# Side-chain substitutions in a minibinder against Tol-pal system-associated acyl-CoA thioesterase

The target is the Tol-pal system-associated acyl-CoA thioesterase from Pseudomonadota.

Target sequence: MSEARFSWPTRIYWEDTDAGGVVYHARYVAFMERARTEWMRALGYGQEAMRSGDGQVFVVRAMTLDFLKPARLDDALSVTVELVQCRRASLLMEQSVMRGEEVLVTSQVRLAAVGARDFKPQAIDDTLYATLHPLQTKHA

Starting binder: SMLKVIANFRNADGRRLRLTFLFDADLPPDSDDYEAEYLALDGKPLSKEDLAFAKRQAREIVRVLRQ

The predicted pose of the binder on its target:
């Protein structure tokens, strides 16, 4: 009954790798995005539901990536998602790509809430903010 | 909207490379309109091979982030 960090499973296929079976660095960015999408879905906010009405989406504003060890063909990976800080118009998230207990890639991602049509900055929807704010791991 | 990425890699010899990208995330994924800085963290010049590797990583990462 630990308070496990959210994670999303990812299997490595040939399409993710070079001829030697080593995962291309850019694929980890896609894996991380998928994990964030599934994290939001698990909270009740699927991609299409967020676009409807006065919809808003989150866009990446900044990202730091540390590629520490390679993943290889047929690896079963786990991509973590942690909400570090929730502000009125932005989120700071940390993600890691894991193979078992082994950390392969780490990342910190800053996301901004924007209108789904005009992509202009806006405050996070009040209901969503109330859902997200208690989940942050950083006090302040 | 502009997006800043800092990506740290190791080459085959264990040298740490840092790529810093600044680009408009709203442009098409295949656009080559982005600024990138490539450096080795030990302060020495990049080899041709390391530079080519870094440029390829930058293009592919930008492509994914624009999707």

Every structure and outcome here is a computational prediction, and none is a laboratory measurement.

## Trial 1: L3V

Leu3, on the binder's first strand, rests against target Val60, Arg61 and Ala62. Shortening it to valine is predicted to make the binder hold the target better, so this variant becomes the template, the best design so far and the base for further substitutions.

Val3 touches only target Val60. Valine's preference for strands may matter more than leucine's reach.

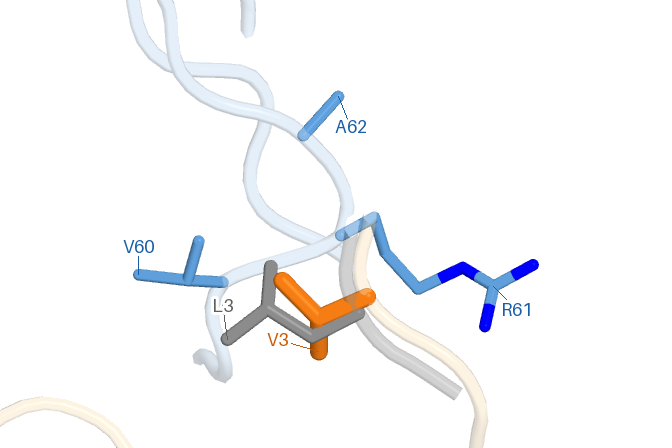
L3V beside target Val60, Arg61 and Ala62, with the old side chain gray, the new one orange and target residues blue. In every panel, a dashed line is a polar contact in that particular model; the text goes by what most predictions agree on, which may be fewer bonds.

## Trial 2: V3W+E60I

Binder Val3, against target Val60, becomes tryptophan, while Glu60, which grazes target Ala26 from the binder's helix, becomes isoleucine. The pair seems to diminish predicted affinity sharply.

The variant cannot be placed reliably on the target. Tryptophan may be too bulky, but losing the charged glutamate could also contribute.

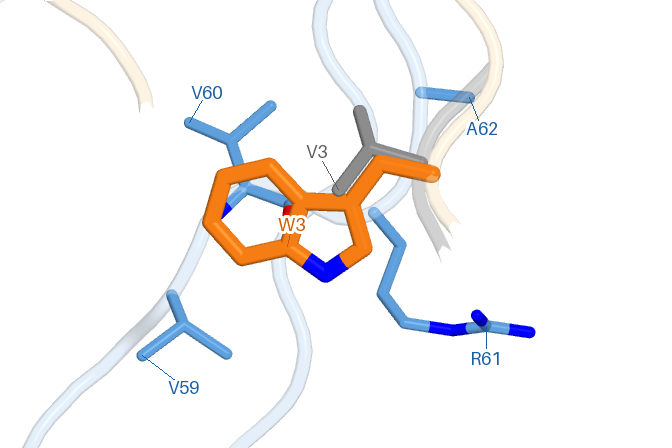
V3W near target Val59, Val60, Arg61 and Ala62.

## Trial 3: L65P

Proline replaces the binder's helical Leu65, which leans on target Val29. Modelled binding by this variant trails that of the template.

Pro65 makes no lasting target contact, although binder Ile6 and Gln57 gain packing on target Thr64 and His25, respectively. Proline lacks a backbone amide hydrogen, so it probably unsettles the helix end besides removing a hydrophobic contact.

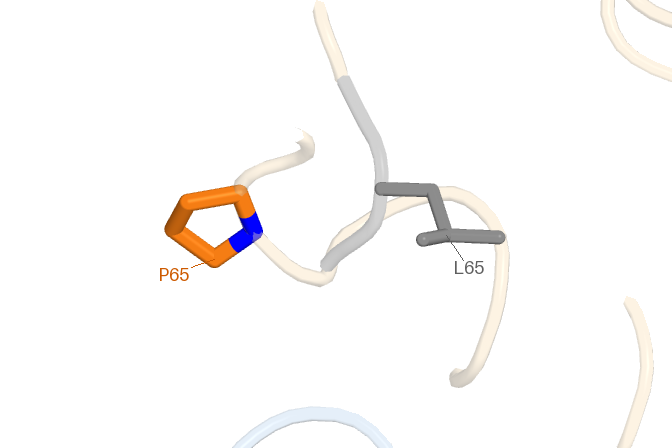
L65P, with the old binder overlaid on the new pose and no target residue close enough to draw.

## Trial 4: V3L+I6T

Binder Val3, touching target Val60, returns to leucine. Binder Ile6, whose backbone hydrogen-bonds to target Met63 and Leu65, becomes threonine. The prediction is that these substitutions make binding worse.

Leu3 regains its wider contacts, and Thr6 keeps the backbone bonds. Given trial 1, leucine could explain the loss, leaving threonine's effect uncertain.

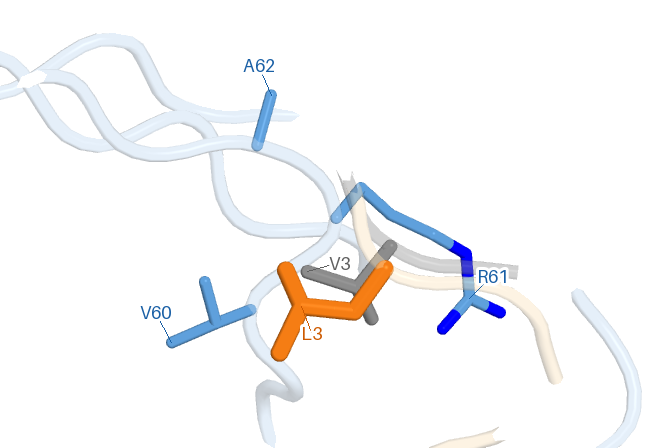
V3L beside target Val60, Arg61 and Ala62.

## Trial 5: Q57H

Gln57, on the binder's helix, hydrogen-bonds to target His25. Substituting histidine seems to lower computed affinity.

His57 keeps a hydrogen bond to that residue and also packs against it, so the contacts do not explain the drop. A rigid ring may fit less comfortably than glutamine.

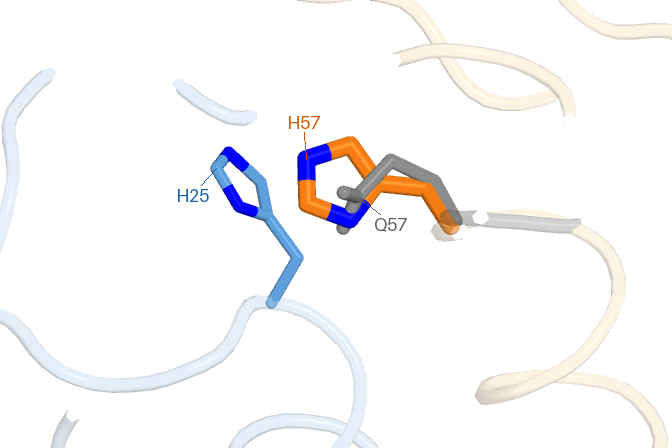
Q57H next to target His25.

## Trial 6: V5F

Val5, on the binder's first strand, lightly brushes target Met63 and Leu65. With phenylalanine there, predicted binding falls far behind the template's.

The ring packs against target Val29, Met63 and Leu65. Binder Ile6 picks up target Thr64, but binder Ala7 loses target Leu65. The extra bulk probably crowds the space where the two proteins' strands meet.

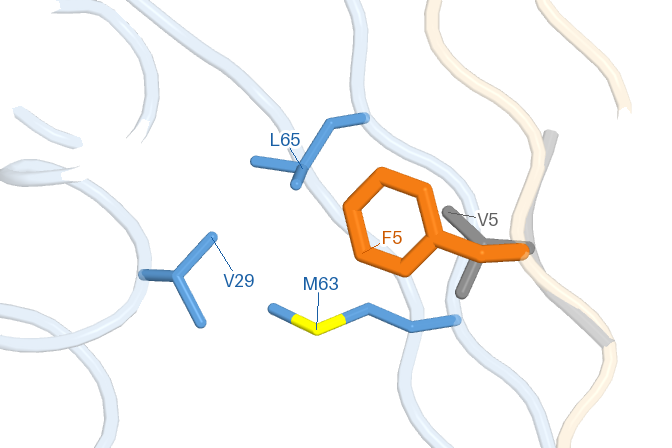
V5F among target Val29, Met63 and Leu65.

## Trial 7: L19V+L39V

Leu19 and Leu39, on the binder's second and third strands, have no persistent contact with the target. Changing both to valine is expected to improve binding, and both substitutions join the template.

Neither valine engages the target either. They may stabilize the binder's own sheet, though their separate contributions are unknown.

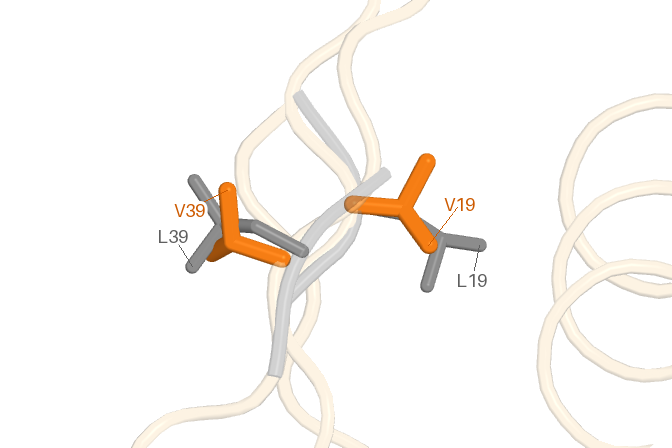
L19V+L39V, with no target residue near enough to show.

## Trial 8: K4R+E60D

Binder Lys4, paired through its backbone with target Arg61 and Met63, becomes arginine. Binder Glu60, skimming target Ala26, becomes aspartate. This seems to leave predicted affinity about intact, and the template stays.

The contacts are unchanged. Both substitutions preserve charge, and arginine offers the same backbone as lysine, which likely explains the tolerance.

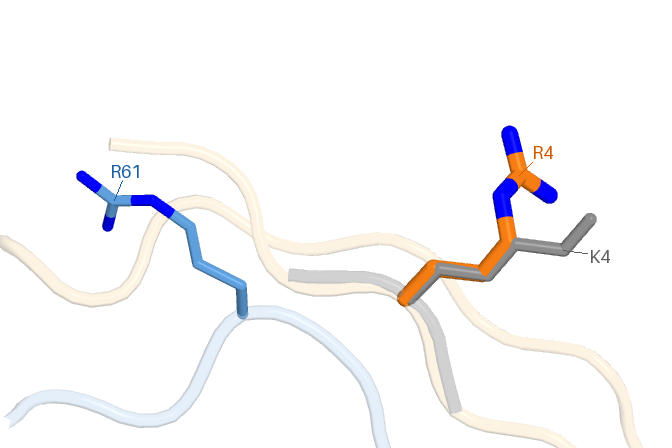
K4R beside target Arg61.

## Trial 9: A54L+I61L

Two binder helix residues become leucine: Ala54, which has no stable target contact, and Ile61, which sits against target Ala26, Val29 and Phe67. Computed binding surpasses the template's, and both substitutions are carried forward.

Leu54 stays off the target, and Leu61 packs only against target Ala26. Binder Ala7 and Val64 lose their packing on target Leu65 and Ala30, respectively. Contacts do not explain the gain, which may come from a better-formed helix or tighter packing inside the binder.

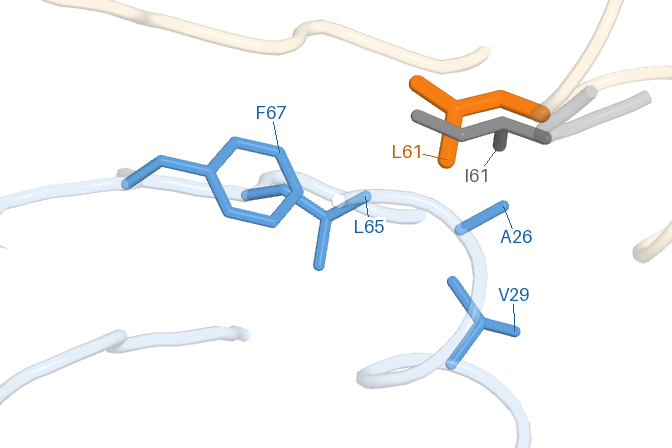
I61L near target Ala26, Val29, Leu65 and Phe67.

## Trial 10: V5D+F9T

Binder Val5, now against target Met63, becomes aspartate. Binder Phe9, lying on target His25 and Phe67, becomes threonine. Together they make predicted binding far worse.

Asp5 still meets Met63, while Thr9 hydrogen-bonds to His25 and touches Phe67. However, His25 loses its packing with binder Phe53 and its hydrogen bond to binder Gln57. Placing a charge against nonpolar methionine is a plausible cost, though neither substitution is isolated.

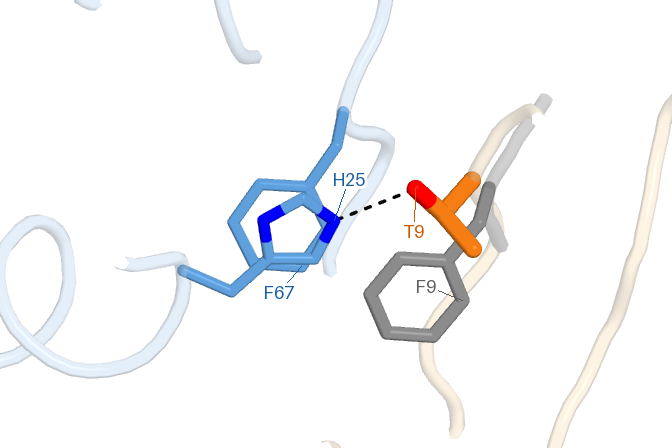
F9T beside target His25 and Phe67.

## Trial 11: V5T+A7L

Threonine replaces binder Val5, next to target Met63, and leucine replaces binder Ala7, which just reaches target Leu65 and Phe67. The combination appears to reduce modelled affinity.

Thr5 retains its contact and Leu7 packs against both its neighbors, but binder Val64 and Leu65 lose target Val29, and the latter also loses Met63. The larger Leu7 may push the helix end away, and threonine's hydroxyl may suit its nonpolar setting poorly.

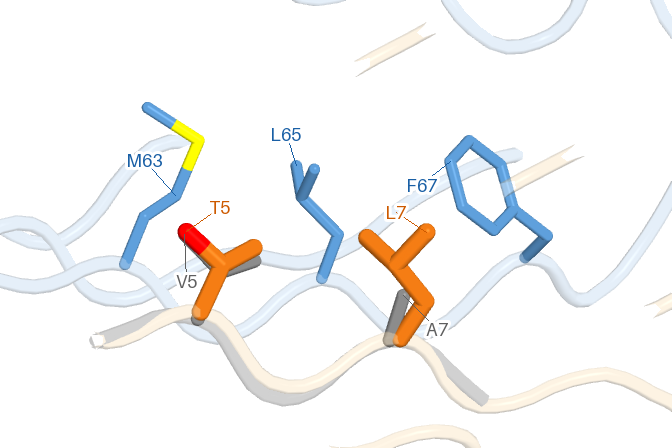
V5T+A7L facing target Met63, Leu65 and Phe67.

## Trial 12: Q57M+L61Y

Binder Gln57, which bonds to and now packs against target His25, becomes methionine. Binder Leu61, on target Ala26, becomes tyrosine. Predicted binding trails the template's by a wide margin.

Met57 keeps only the packing. Tyr61 hydrogen-bonds to the His25 backbone and presses on target His25, Ala26, Val29, Leu65 and Phe67, while binder Val64 and Leu65 lose target Ala26 and Met63, respectively. The ring may wedge the helix out of position.

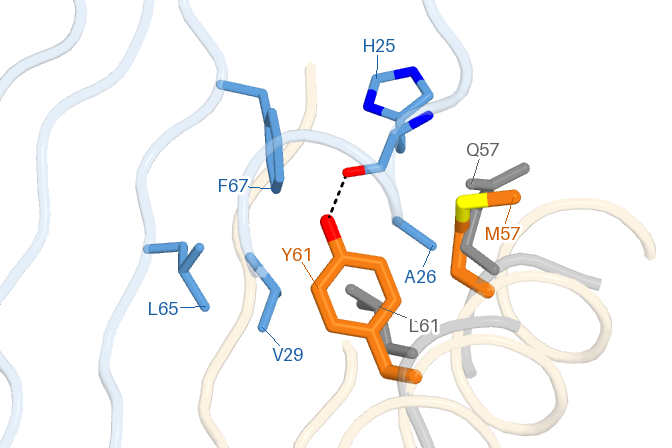
Q57M+L61Y among target His25, Ala26, Val29, Leu65 and Phe67.

## Trial 13: V3L+F53T

Binder Val3, on target Val60, becomes leucine, and the binder's helical Phe53, against target His25, becomes threonine. The pair is computed to make binding worse.

Leu3 again spreads across target Val60, Arg61 and Ala62, Thr53 has no lasting target contact, and binder Val5 loses target Met63. Leucine is already disfavored here, so the cost of removing the aromatic ring is unclear.

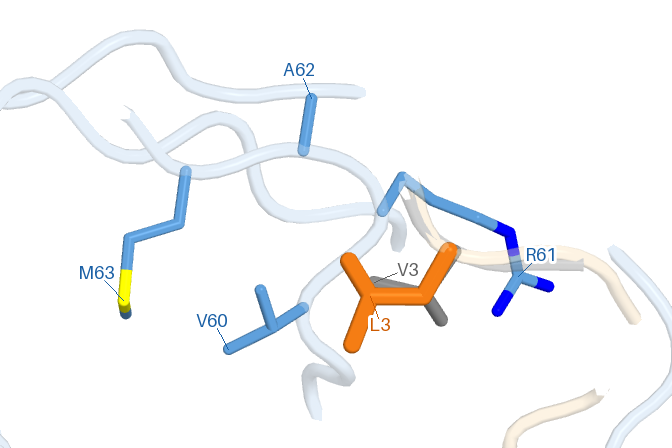
V3L alongside target Val60, Arg61, Ala62 and Met63.

## Trial 14: I6M+F9Q

Binder Ile6, backbone-paired with target Met63 and Leu65, becomes methionine. Binder Phe9, against target His25 and Phe67, becomes glutamine. Expected affinity seems about unchanged, so the template is kept.

Met6 preserves the pairing and adds target Thr64. Gln9 only grazes the ring's former partners, and binder Phe53 and Gln57 stop packing against His25. Either gains offset losses, or Phe9 matters less than its contacts suggest.

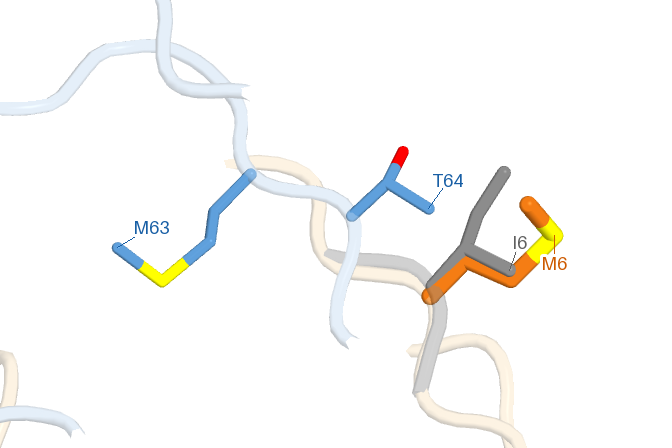
I6M beside target Met63 and Thr64.

## Trial 15: V3D+K4Y

Aspartate replaces binder Val3, on target Val60, and tyrosine replaces binder Lys4, backbone-bonded to target Arg61 and Met63. Modelled binding falls short of the template's.

Asp3 trades Val60 for a salt bridge with Arg61, while Tyr4 keeps the backbone bonds. The salt bridge may not repay the loss of a nonpolar, strand-favoring residue, though tyrosine could share the blame.

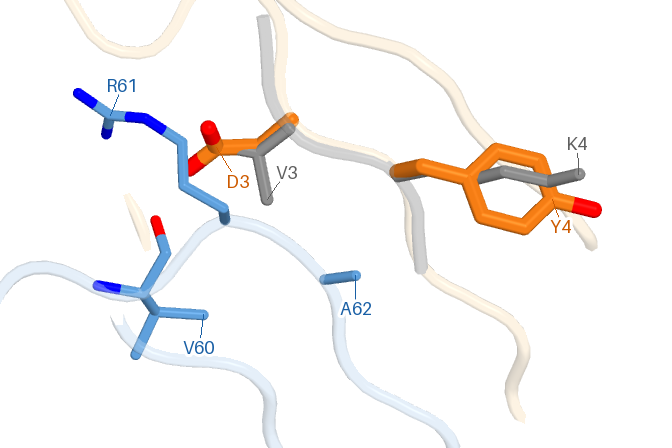
V3D+K4Y near target Val60, Arg61 and Ala62.

## Trial 16: K4R+Q57V

Binder Lys4, paired with target Arg61 and Met63, again becomes arginine, while binder Gln57, hydrogen-bonded to target His25, becomes valine. The variant is predicted to bind about as well as the template, which stays in place.

Arg4 keeps the pairing, and Val57 touches His25 without a hydrogen bond, suggesting that bond is dispensable. Binder Leu61 shifts from target Ala26 to target Leu65.

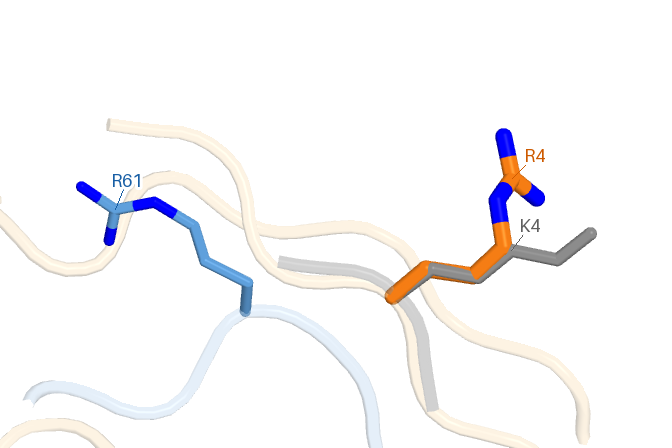
K4R next to target Arg61.

## The best design: L3V+L19V+L39V+A54L+I61L

The template from trial 9 is the best overall. Its interface is modelled with confidence, and its predicted binding is far better than the starting binder's.

Final binder: SMVKVIANFRNADGRRLRVTFLFDADLPPDSDDYEAEYVALDGKPLSKEDLAFLKRQARELVRVLRQ

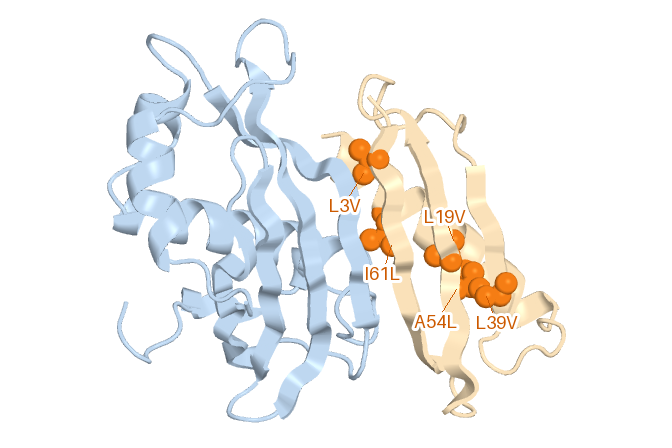
The final complex, with the target pale blue, the binder pale orange and side chains that differ from the start as orange spheres.

## What this target wants from a binder

The predictions favor a binder strand paired with the target's strand from Arg61 to Phe67. Binder positions 4, 6 and 8 supply the backbone hydrogen bonds, and Asn8 also bonds to target Asp66. Arginine at 4 and methionine at 6 are tolerated in the combinations tried. Valine is the favored residue at binder positions 3 and 5, against target Val60 and Met63.

On the binder's helix, the predictions favor medium-sized aliphatic side chains: Leu61, Val64 and Leu65 together cover target Ala26, Val29 and Met63. Binder Phe9, Phe53 and Gln57 surround target His25, though positions 9 and 57 allow some variation. Away from the interface, valines at 19 and 39 help as a pair, and Leu54 is favored together with Leu61.

The predictions argue against aromatic bulk at binder position 5, leucine at 3, histidine at 57 and proline at 65. Paired substitutions also cast doubt on large rings at 3 and 61, aspartate at 3 and polar residues at 5. Side chains that fit the available space and suit their strand or helix tend to fare better than those that simply touch more of the target.